Engineer: The target is a TetR family transcriptional regulator, and its mostly helical site mixes greasy side chains with charged ones. How does a nanobody cover the first kind without burying the second unpaired?

The target sequence is: MPDVKHFDPSAVIGAVTQLLWQRGWADTGIADIVDTTGISRSSLYATFGSKQDLCLAALHRYLAEHAAPAFAALENGGRGLPTIAEFFGGLITARCTGPRARWGCLATNLQTNGTPRDEAFRDVLTEHHRRVRDALRTALGSANGLGQLRPDLDLDTAAEHLVLVAQGVNLRSRAGADASTLRSAVAAALNALRRPGDTTDTWPR

The starting nanobody is: QLQLVESGGGLVQAGGSMRLSCAASRNFGFVEMGWHRQAPGKQRELVAKIYFRITDYADSVKGRFTISRDNTKNTVYLQMNSLKVEDTAVYYCAAYIEAFKRQYWGQGTQVTVSS

Predicted starting complex, target first:
């Protein structure tokens, strides 16, 4: 239990991550953080300086814990389309089931639901999108090397298309789309990339 | 792209003071920043770090060095007082961005403490 004058900043950032992810920027005020953490407004400002900097730390925590492992799995999976399907399957499961169902993606939410005008937020979100595209591009390169993809496919364009599909999953899940609808849409996107006659089983159960 | 540029190093007499500056190309108030140093023939070691307003220091510099920052200038400072000959080293500014698993380093600035 934190002392009024001494508390764990990492625990506060974790709590703010959950609040910001669930509610968005506009609906996460300093009073909500006080209520959730039990830490006074003055102690929060003395430690963190501003709501903006605290929320930037929360975004960084989210990306480190939830996004970076998914990108590593894409890059290291080595099975091409099955690896990409697992990425989307995991995404849909995370967005549609469990305690964080319908929360969407914090990064996508900040872009669409009242992001603070702060160059640091824009820079982090820009780099995040580059990382998503690069991870998908790597997995598409593996799929191409395994003979799974159409022969004349522009892999950079395909990676950008899959980024758009991932953002669609994030947005539609937050708006209430069910998992089966999202899986069908992803399956259609992946089938559009598939080499005619390829029978690689891509969907995880 | 993030850049870190150190300044303020040079020659100083033992017992003297010096302030190092590290200018960042954008706001880093929300990430861990720090100073490391490397003396000739030794491994680079942490000197001080700052995360928001939480600071931490190597035992060898506690009470003599102070890390601070100015958010309006995107600059981190290391105030070094009561300097000793063993403080002679190249001092490096560092930032760690966990979201991208990436450490950023400045070019280093030489501090030489003469007896």
């Amino acid at each position: 239990m934190p002392d009024v004058k001494h508390f764990d900043p990492s625990a506060v950032i974790g709590a703010v991550t959950q609040l910001l992810w669930q509610r968005g920027w506009a609906d996460t005020g300093i009073a909500d953080i006080v209520d959730t953490t039990g830490i006074s407004r003055s102690s929060l400002y003395a430690t963190f300086g501003s709501k903006q900097d605290l929320c930037l730390a929360a975004l960084h925590r989210y990306l480190a814990e939830h996004a970076a492992p998914a990108f590593a799995a894409l890059e290291n999976g080595g099975r091409g389309l099955p690896t990409i399907a697992e990425f989307f399957g995991g995404l849909i499961t995370a967005r549609c089931t469990g305690p964080r169902a319908r929360w969407g993606c914090l990064a996508t939410n900040l872009q669409t639901n009242g992001t603070p005008r702060d160059e640091a937020f824009r820079d982090v979100l820009t780099e995040h999108h580059r990382r998503v595209r690069d991870a998908l591009r790597t997995a598409l390169g593996s799929a191409n090397g395994l003979g799974q993809l159409r022969p004349d496919l522009d892999l950079d364009t395909a990676a950008e298309h899959l980024v758009l599909v991932a953002q669609g999953v994030n947005l539609r899940s937050r708006a209430g789309a069910d998992a089966s609808t999202l899986r069908s849409a992803v399956a259609a996107a992946l089938n559009a990339l598939r080499r005619p006659g390829d029978t690689t089983d891509t969907w995880p159960r | 792209q993030l850049q870190l540029v150190e300044s303020g190093g040079g020659l100083v007499q033992a017992g003297g003071s010096m302030r190092l500056s590290c200018a960042a190309s954008r706001n880093f108030g929300f990430v861990e920043m720090g100073w490391h140093r490397q003396a000739p023939g030794k491994q680079r070691e942490l000197v001080a770090k700052i995360y928001f307003r939480i600071t931490d220091y190597a035992d060898s510099v506690k009470g003599r060095f102070t890390i601070s920052r100015d958010n309006t200038k995107n600059t981190v400072y290391l105030q070094m007082n009561s300097l000793k000959v063993e403080d002679t080293a190249v001092y490096y500014c560092a930032a760690y961005i966990e979201a991208f698993k990436r450490q950023y380093w400045g070019q280093g600035t030489q501090v030489t403490v003469s007896s």

Analyst: The structures and binding outcomes here all come from computational prediction, not measurement. Numbering is sequential along each chain, with no antibody scheme. At the start, the binder's CDR1 loop reaches target D53 and D123, CDR2 lies around target T47 and F48, and CDR3 meets the helices bearing target H60 and E127.

Engineer: What does F30L/F52M/I54K do in CDR1 and CDR2?

Analyst: Computed binding stays about level, so the start remains the working design. Binder F30 originally touches target D53, L56, H60 and A120, and binder F52 rests on target F48, D53 and A57. The nanobody now shifts: its L30 finds target F48, its M52 moves to target P9, S10 and I13, and its K54 has no stable partner. The new contacts may offset the lost ones.

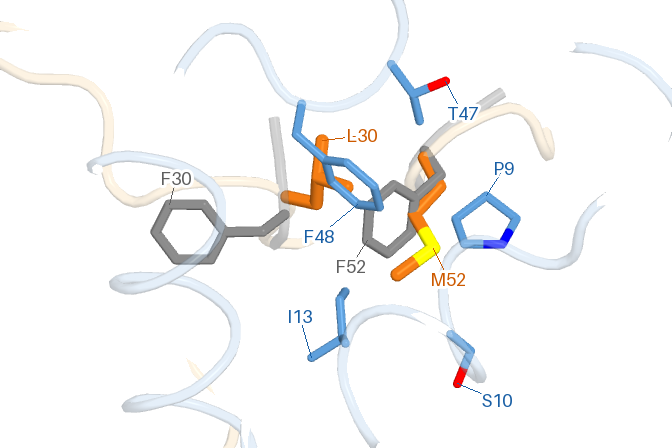
F52M and F30L near target P9, I13 and F48, with the old binder laid onto the new pose, old side chains gray, new ones orange and target residues blue. Dashes in these pictures mark polar contacts in a single prediction; the text goes by what most predictions agree on, which may be fewer bonds.

Engineer: How about F30I/Y51N/F52Y?

Analyst: That is expected to be a much weaker binder. No reliable placement emerges. It alters three aromatic contacts at once, including binder Y51 on target I13, so the blame can't be divided.

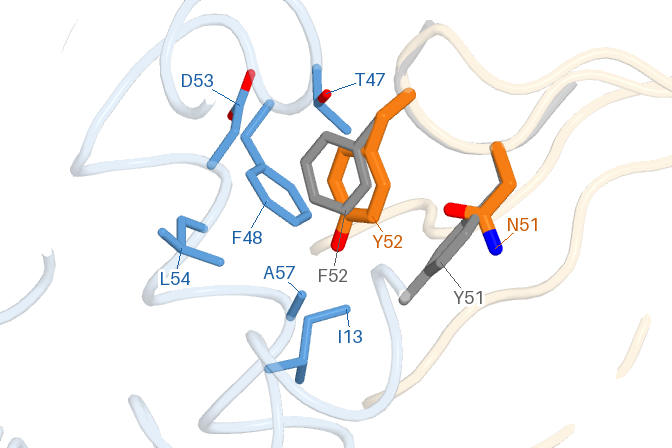
F52Y and Y51N, laid onto the earlier pose, near target I13, F48 and D53.

Engineer: And Y51K alone?

Analyst: It is predicted to weaken binding. The pose is uncertain, but a charged lysine is plausibly a poorer cover than a tyrosine ring for the target's nonpolar I13.

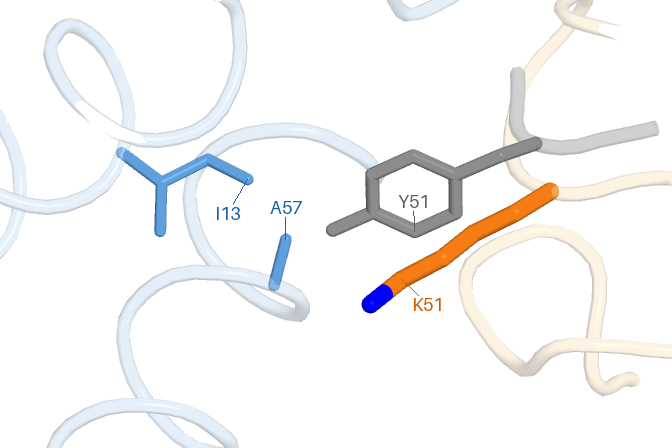
Y51K beside target I13 and A57.

Engineer: What happens with G29N/F52V/R53N?

Analyst: Computed binding goes down sharply. In the working design, binder G29 grazes target D53, and binder R53 hydrogen bonds to the backbone of target Y45 and A46. Valine also offers less surface than the binder's F52 ring, but without a dependable structure the cause stays open.

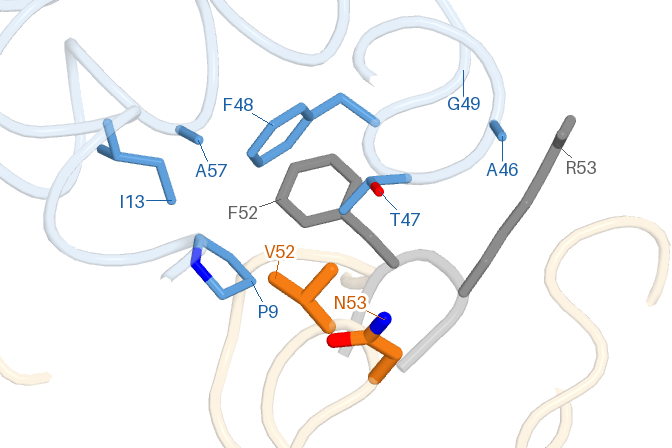
F52V and R53N near target A46, T47 and F48.

Engineer: What about F52Y by itself?

Analyst: It is expected to hurt badly. Only a hydroxyl is added, yet the nanobody no longer has a clear placement. Perhaps the space among target F48, D53 and A57 can't accommodate a polar tip on the ring.

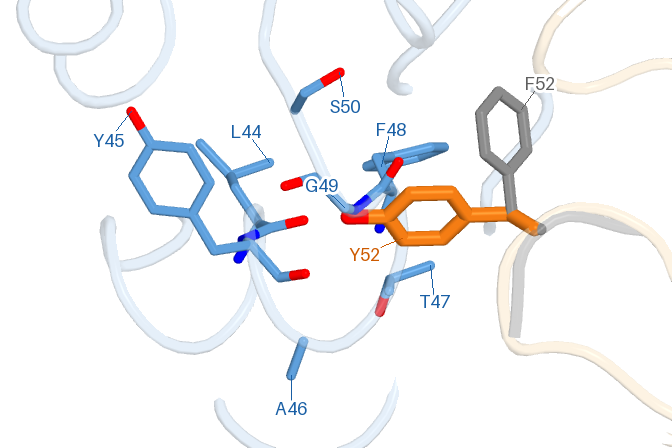
F52Y, laid onto the earlier pose, beside target T47, F48 and G49.

Engineer: And F52H/A99M, spanning CDR2 and CDR3?

Analyst: This is predicted to weaken binding greatly. Histidine makes the binder's ring at 52 more polar, while methionine adds bulk where its A99 meets target H60 and L63. Either could matter, and the geometry is too uncertain to say.

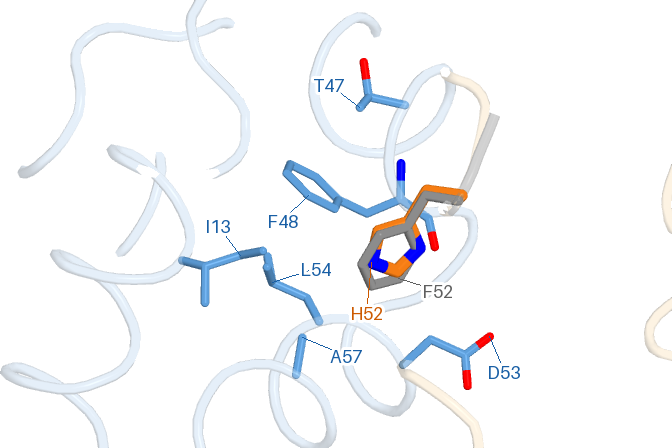
F52H, laid onto the earlier pose, near target F48, D53 and A57.

Engineer: How does R53S/F100Y fare?

Analyst: Computed binding goes down. Serine lacks arginine's reach toward the target backbone, and tyrosine adds a hydroxyl where binder F100 lies against target E127 and R131. No trustworthy pose shows what follows from either.

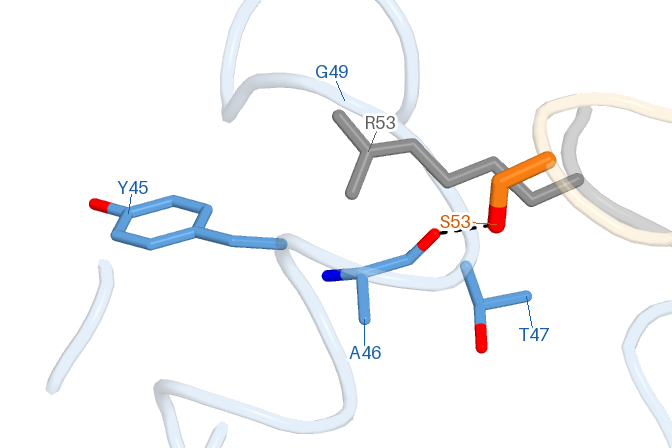
R53S near target Y45, A46 and T47.

Engineer: What comes of F28Y/R53G?

Analyst: It is expected to be a stronger binder, and becomes the working design. Binder F28 has no lasting contact, whereas Y28 lies against target D123 and V124 and makes a backbone hydrogen bond with target H60. Binder G53 gives up arginine's hydrogen bonds and only brushes target T47. Elsewhere, binder A99 gains a backbone hydrogen bond with target H60, while binder Y51 leaves target I13. Anchoring around that histidine may outweigh the losses, though neither mutation is isolated.

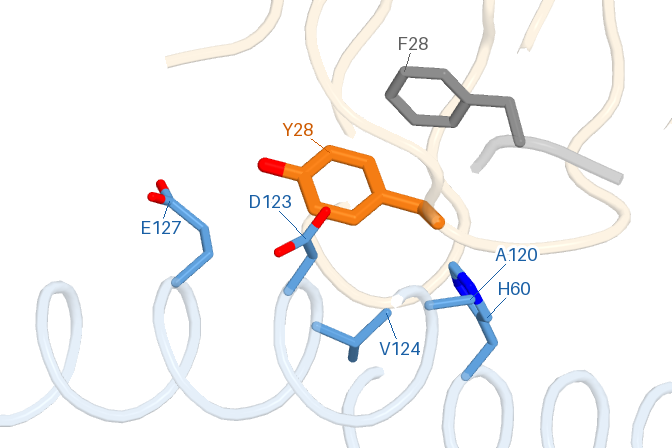
F28Y near target H60, D123 and V124, with the old binder laid onto the new pose.

Engineer: From there, what does A99T do?

Analyst: Computed binding goes down steeply. No convincing pose remains. Binder A99 sits against target H60 and L63, and a branched threonine may crowd that spot and disturb the backbone hydrogen bond.

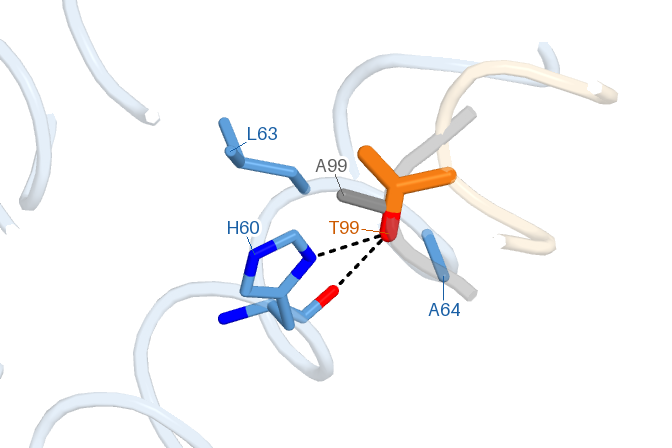
A99T beside target H60, L63 and A64.

Engineer: And N27K/Y28M/F30K, all in CDR1?

Analyst: Together they are predicted to strengthen binding, and all three carry forward. Binder F30 has no steady partner by now, but K30 forms a salt bridge with target D53 and a hydrogen bond to the backbone of target F48. Binder M28 keeps tyrosine's contacts, and binder K27 settles on target A120, which asparagine only grazes. Pairing the aspartate's charge is a plausible source of the gain, though this design alone can't establish it.

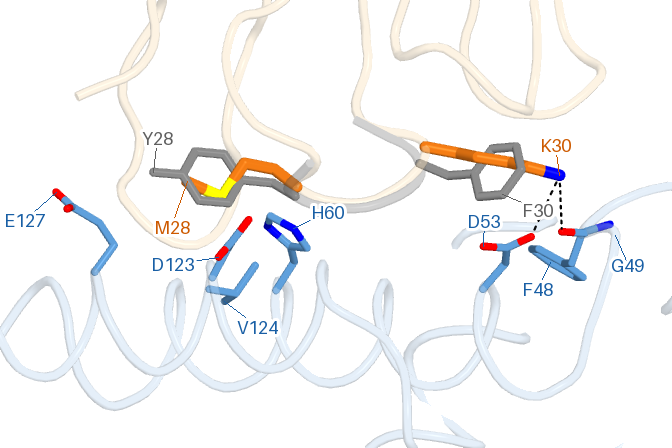
Y28M and F30K with target F48, D53, H60, D123 and V124.

Engineer: What if M28Y puts the tyrosine back?

Analyst: That is expected to help, and it joins the working design. The position still contacts target H60, D123 and V124, while binder F100 gains contact with target V124. A rigid ring may organize this patch better than flexible methionine.

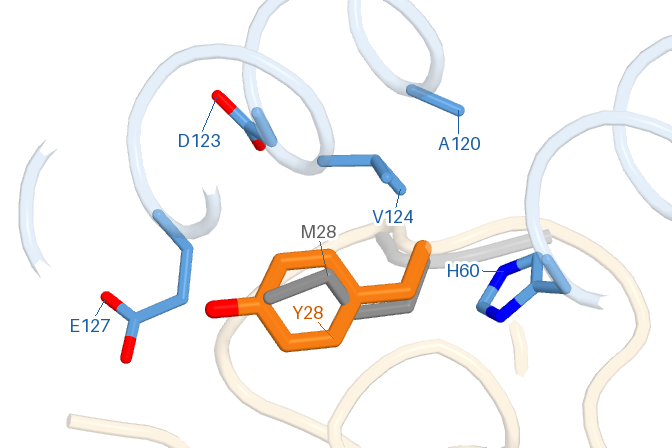
M28Y among target H60, D123 and V124.

Engineer: What does F100S do in CDR3?

Analyst: It is expected to be a far weaker binder. Binder F100 covers target V124, E127 and R131, and even those charged residues have carbon stretches that a ring can rest on. Serine probably can't span them, and its placement is unresolved.

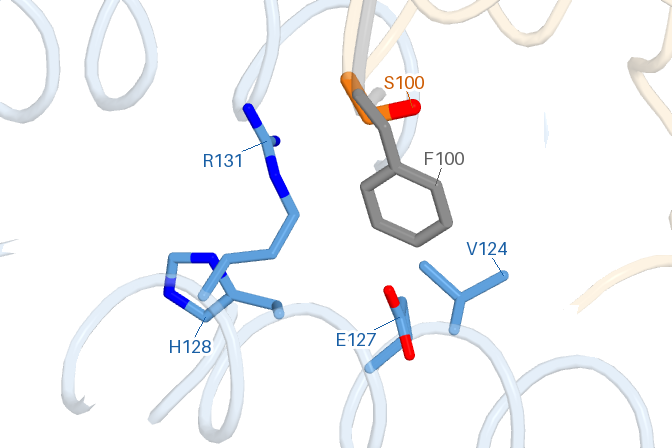
F100S, laid onto the earlier pose, near target V124, E127 and R131.

Engineer: And F100Q?

Analyst: Computed binding again goes down heavily, with no settled pose. Glutamine is longer and could in principle hydrogen bond to the charged groups, so the patch seems to prefer a broad nonpolar face.

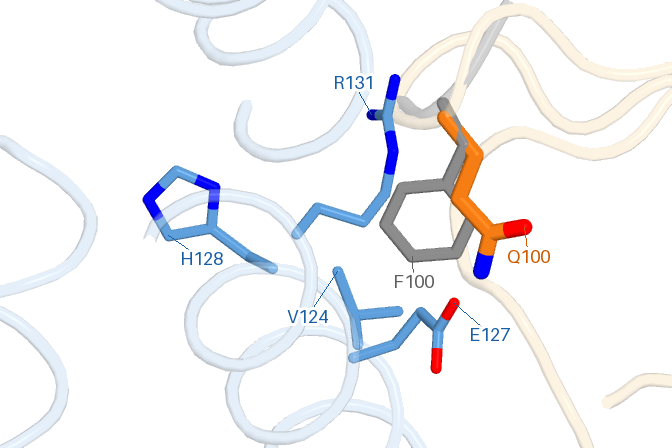
F100Q, laid onto the earlier pose, near target V124, E127 and R131.

Engineer: How about K30F/F100Y?

Analyst: The pair is expected to hurt severely. The nanobody shifts, and its F30 touches target L56, A57 and H60 in place of the salt bridge to target D53. Binder Y100 keeps only target E127, and binder Y28 loses target V124. Either mutation could be responsible.

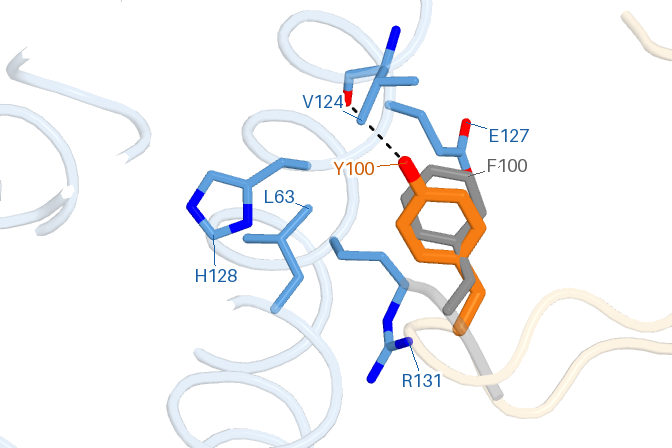
F100Y near target V124, E127 and R131.

Engineer: What is the result of Y51A/F52Y?

Analyst: It is predicted to weaken binding. Binder Y51 is back on target I13 in the working design, and alanine loses that contact. Binder Y52 reaches target I13 and keeps target F48, but leaves target D53 and A57. It may be partly filling the vacated space.

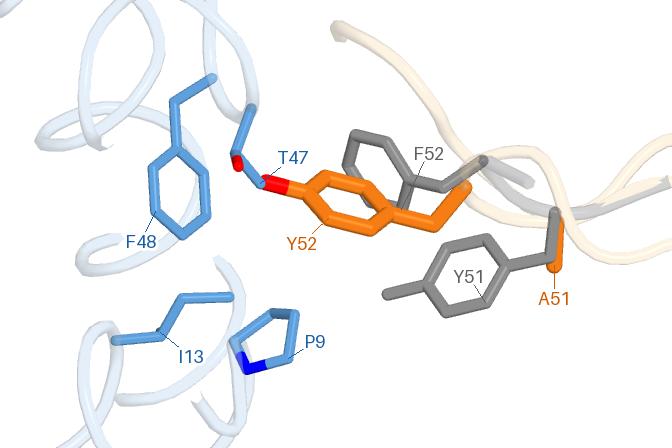
F52Y and Y51A near target I13 and F48, with the old binder laid onto the new pose.

Engineer: And A99L?

Analyst: Computed binding goes down a long way. Leucine still touches target H60 and L63, but the backbone hydrogen bond disappears. Binder Y28, E98 and F100 also lose target D123, H60 and V124, respectively. As with threonine, extra bulk probably keeps the loop from seating closely.

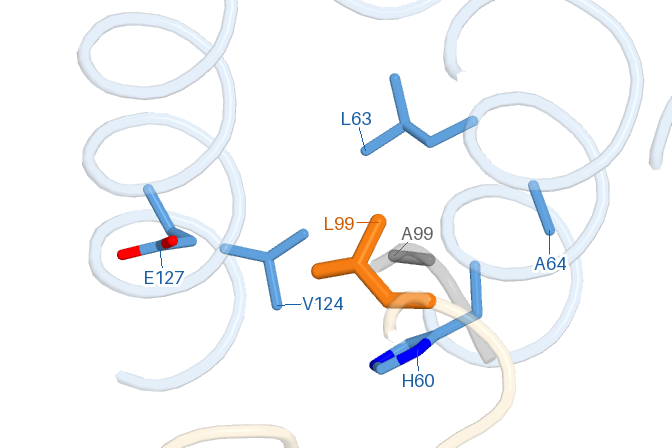
A99L beside target H60, L63 and V124.

Engineer: What about Y28W/K30T/F52W?

Analyst: That is expected to be a weaker binder. Binder W28 keeps the backbone hydrogen bond but loses target D123 and V124. Binder T30 trades its salt bridge for contact with target A57 and H60, and binder W52 spreads onto target P9 and I13. New salt bridges, from binder R26 and K27 to target D123 and D53, apparently don't compensate.

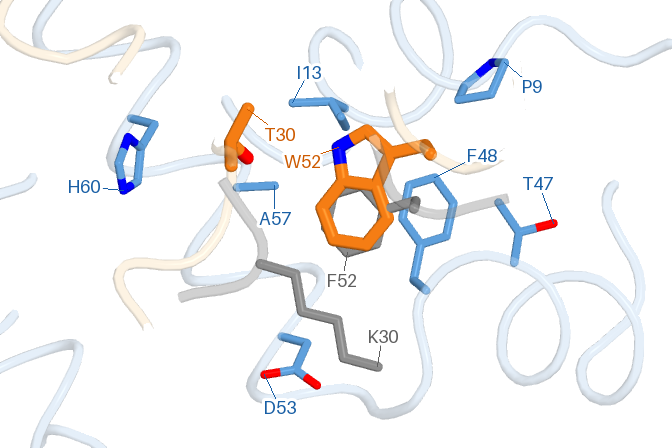
F52W and K30T near target I13, F48, D53 and H60.

Engineer: What does K27N do?

Analyst: Computed binding goes up, and the asparagine is kept. Both side chains rest on target A120, so the contacts don't explain the gain.

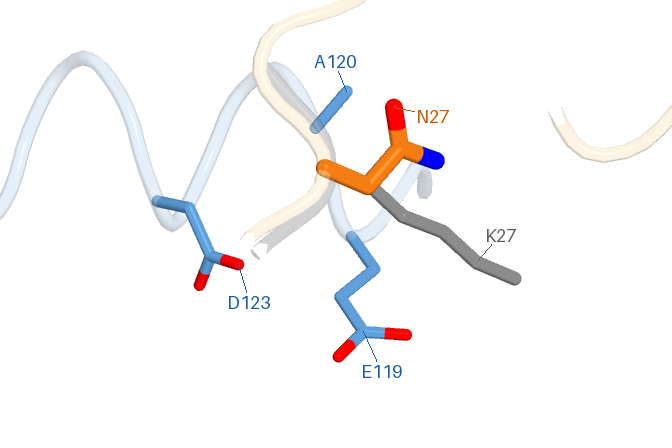
K27N near target E119, A120 and D123.

Engineer: Which design comes out best overall?

Analyst: This working design, which differs from the start by F28Y/F30K/R53G. It is expected to be a much stronger binder, and its interface is modelled with confidence. Only F30K separates it from the earlier F28Y/R53G design, which supports a contribution from that lysine.

Its sequence is: QLQLVESGGGLVQAGGSMRLSCAASRNYGKVEMGWHRQAPGKQRELVAKIYFGITDYADSVKGRFTISRDNTKNTVYLQMNSLKVEDTAVYYCAAYIEAFKRQYWGQGTQVTVSS

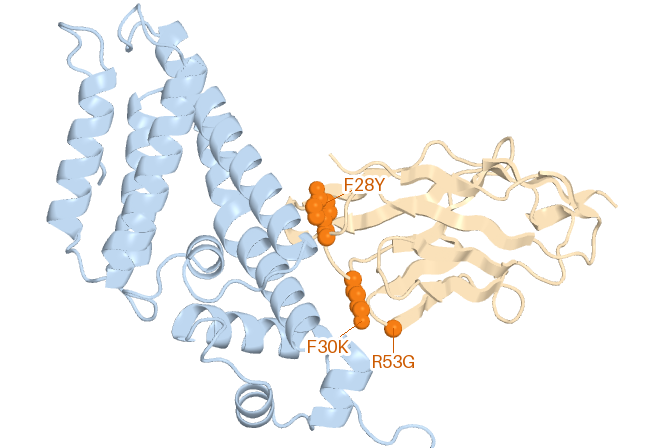
The whole final complex, with the target pale blue, the binder pale orange and side chains that differ from the start as orange spheres.

Engineer: So what does this target want from a binder?

Analyst: The predictions favor aromatic rings around target V124, with tyrosine at binder position 28 and phenylalanine at 100. They favor lysine at binder 30 to pair with target D53, and a small alanine at binder 99, which joins binder Y28 in backbone hydrogen bonding with target H60. In CDR2 they favor Y51 on target I13 and F52 on target F48, D53 and A57, although methionine at 52 is tolerated in one shifted combination. Asparagine is preferred to lysine at binder 27, and binder E98 adds a modelled salt bridge to target R61.

They argue against extra bulk at binder 99, serine or glutamine at 100, lysine at 51 and a hydroxyl on the ring at 52.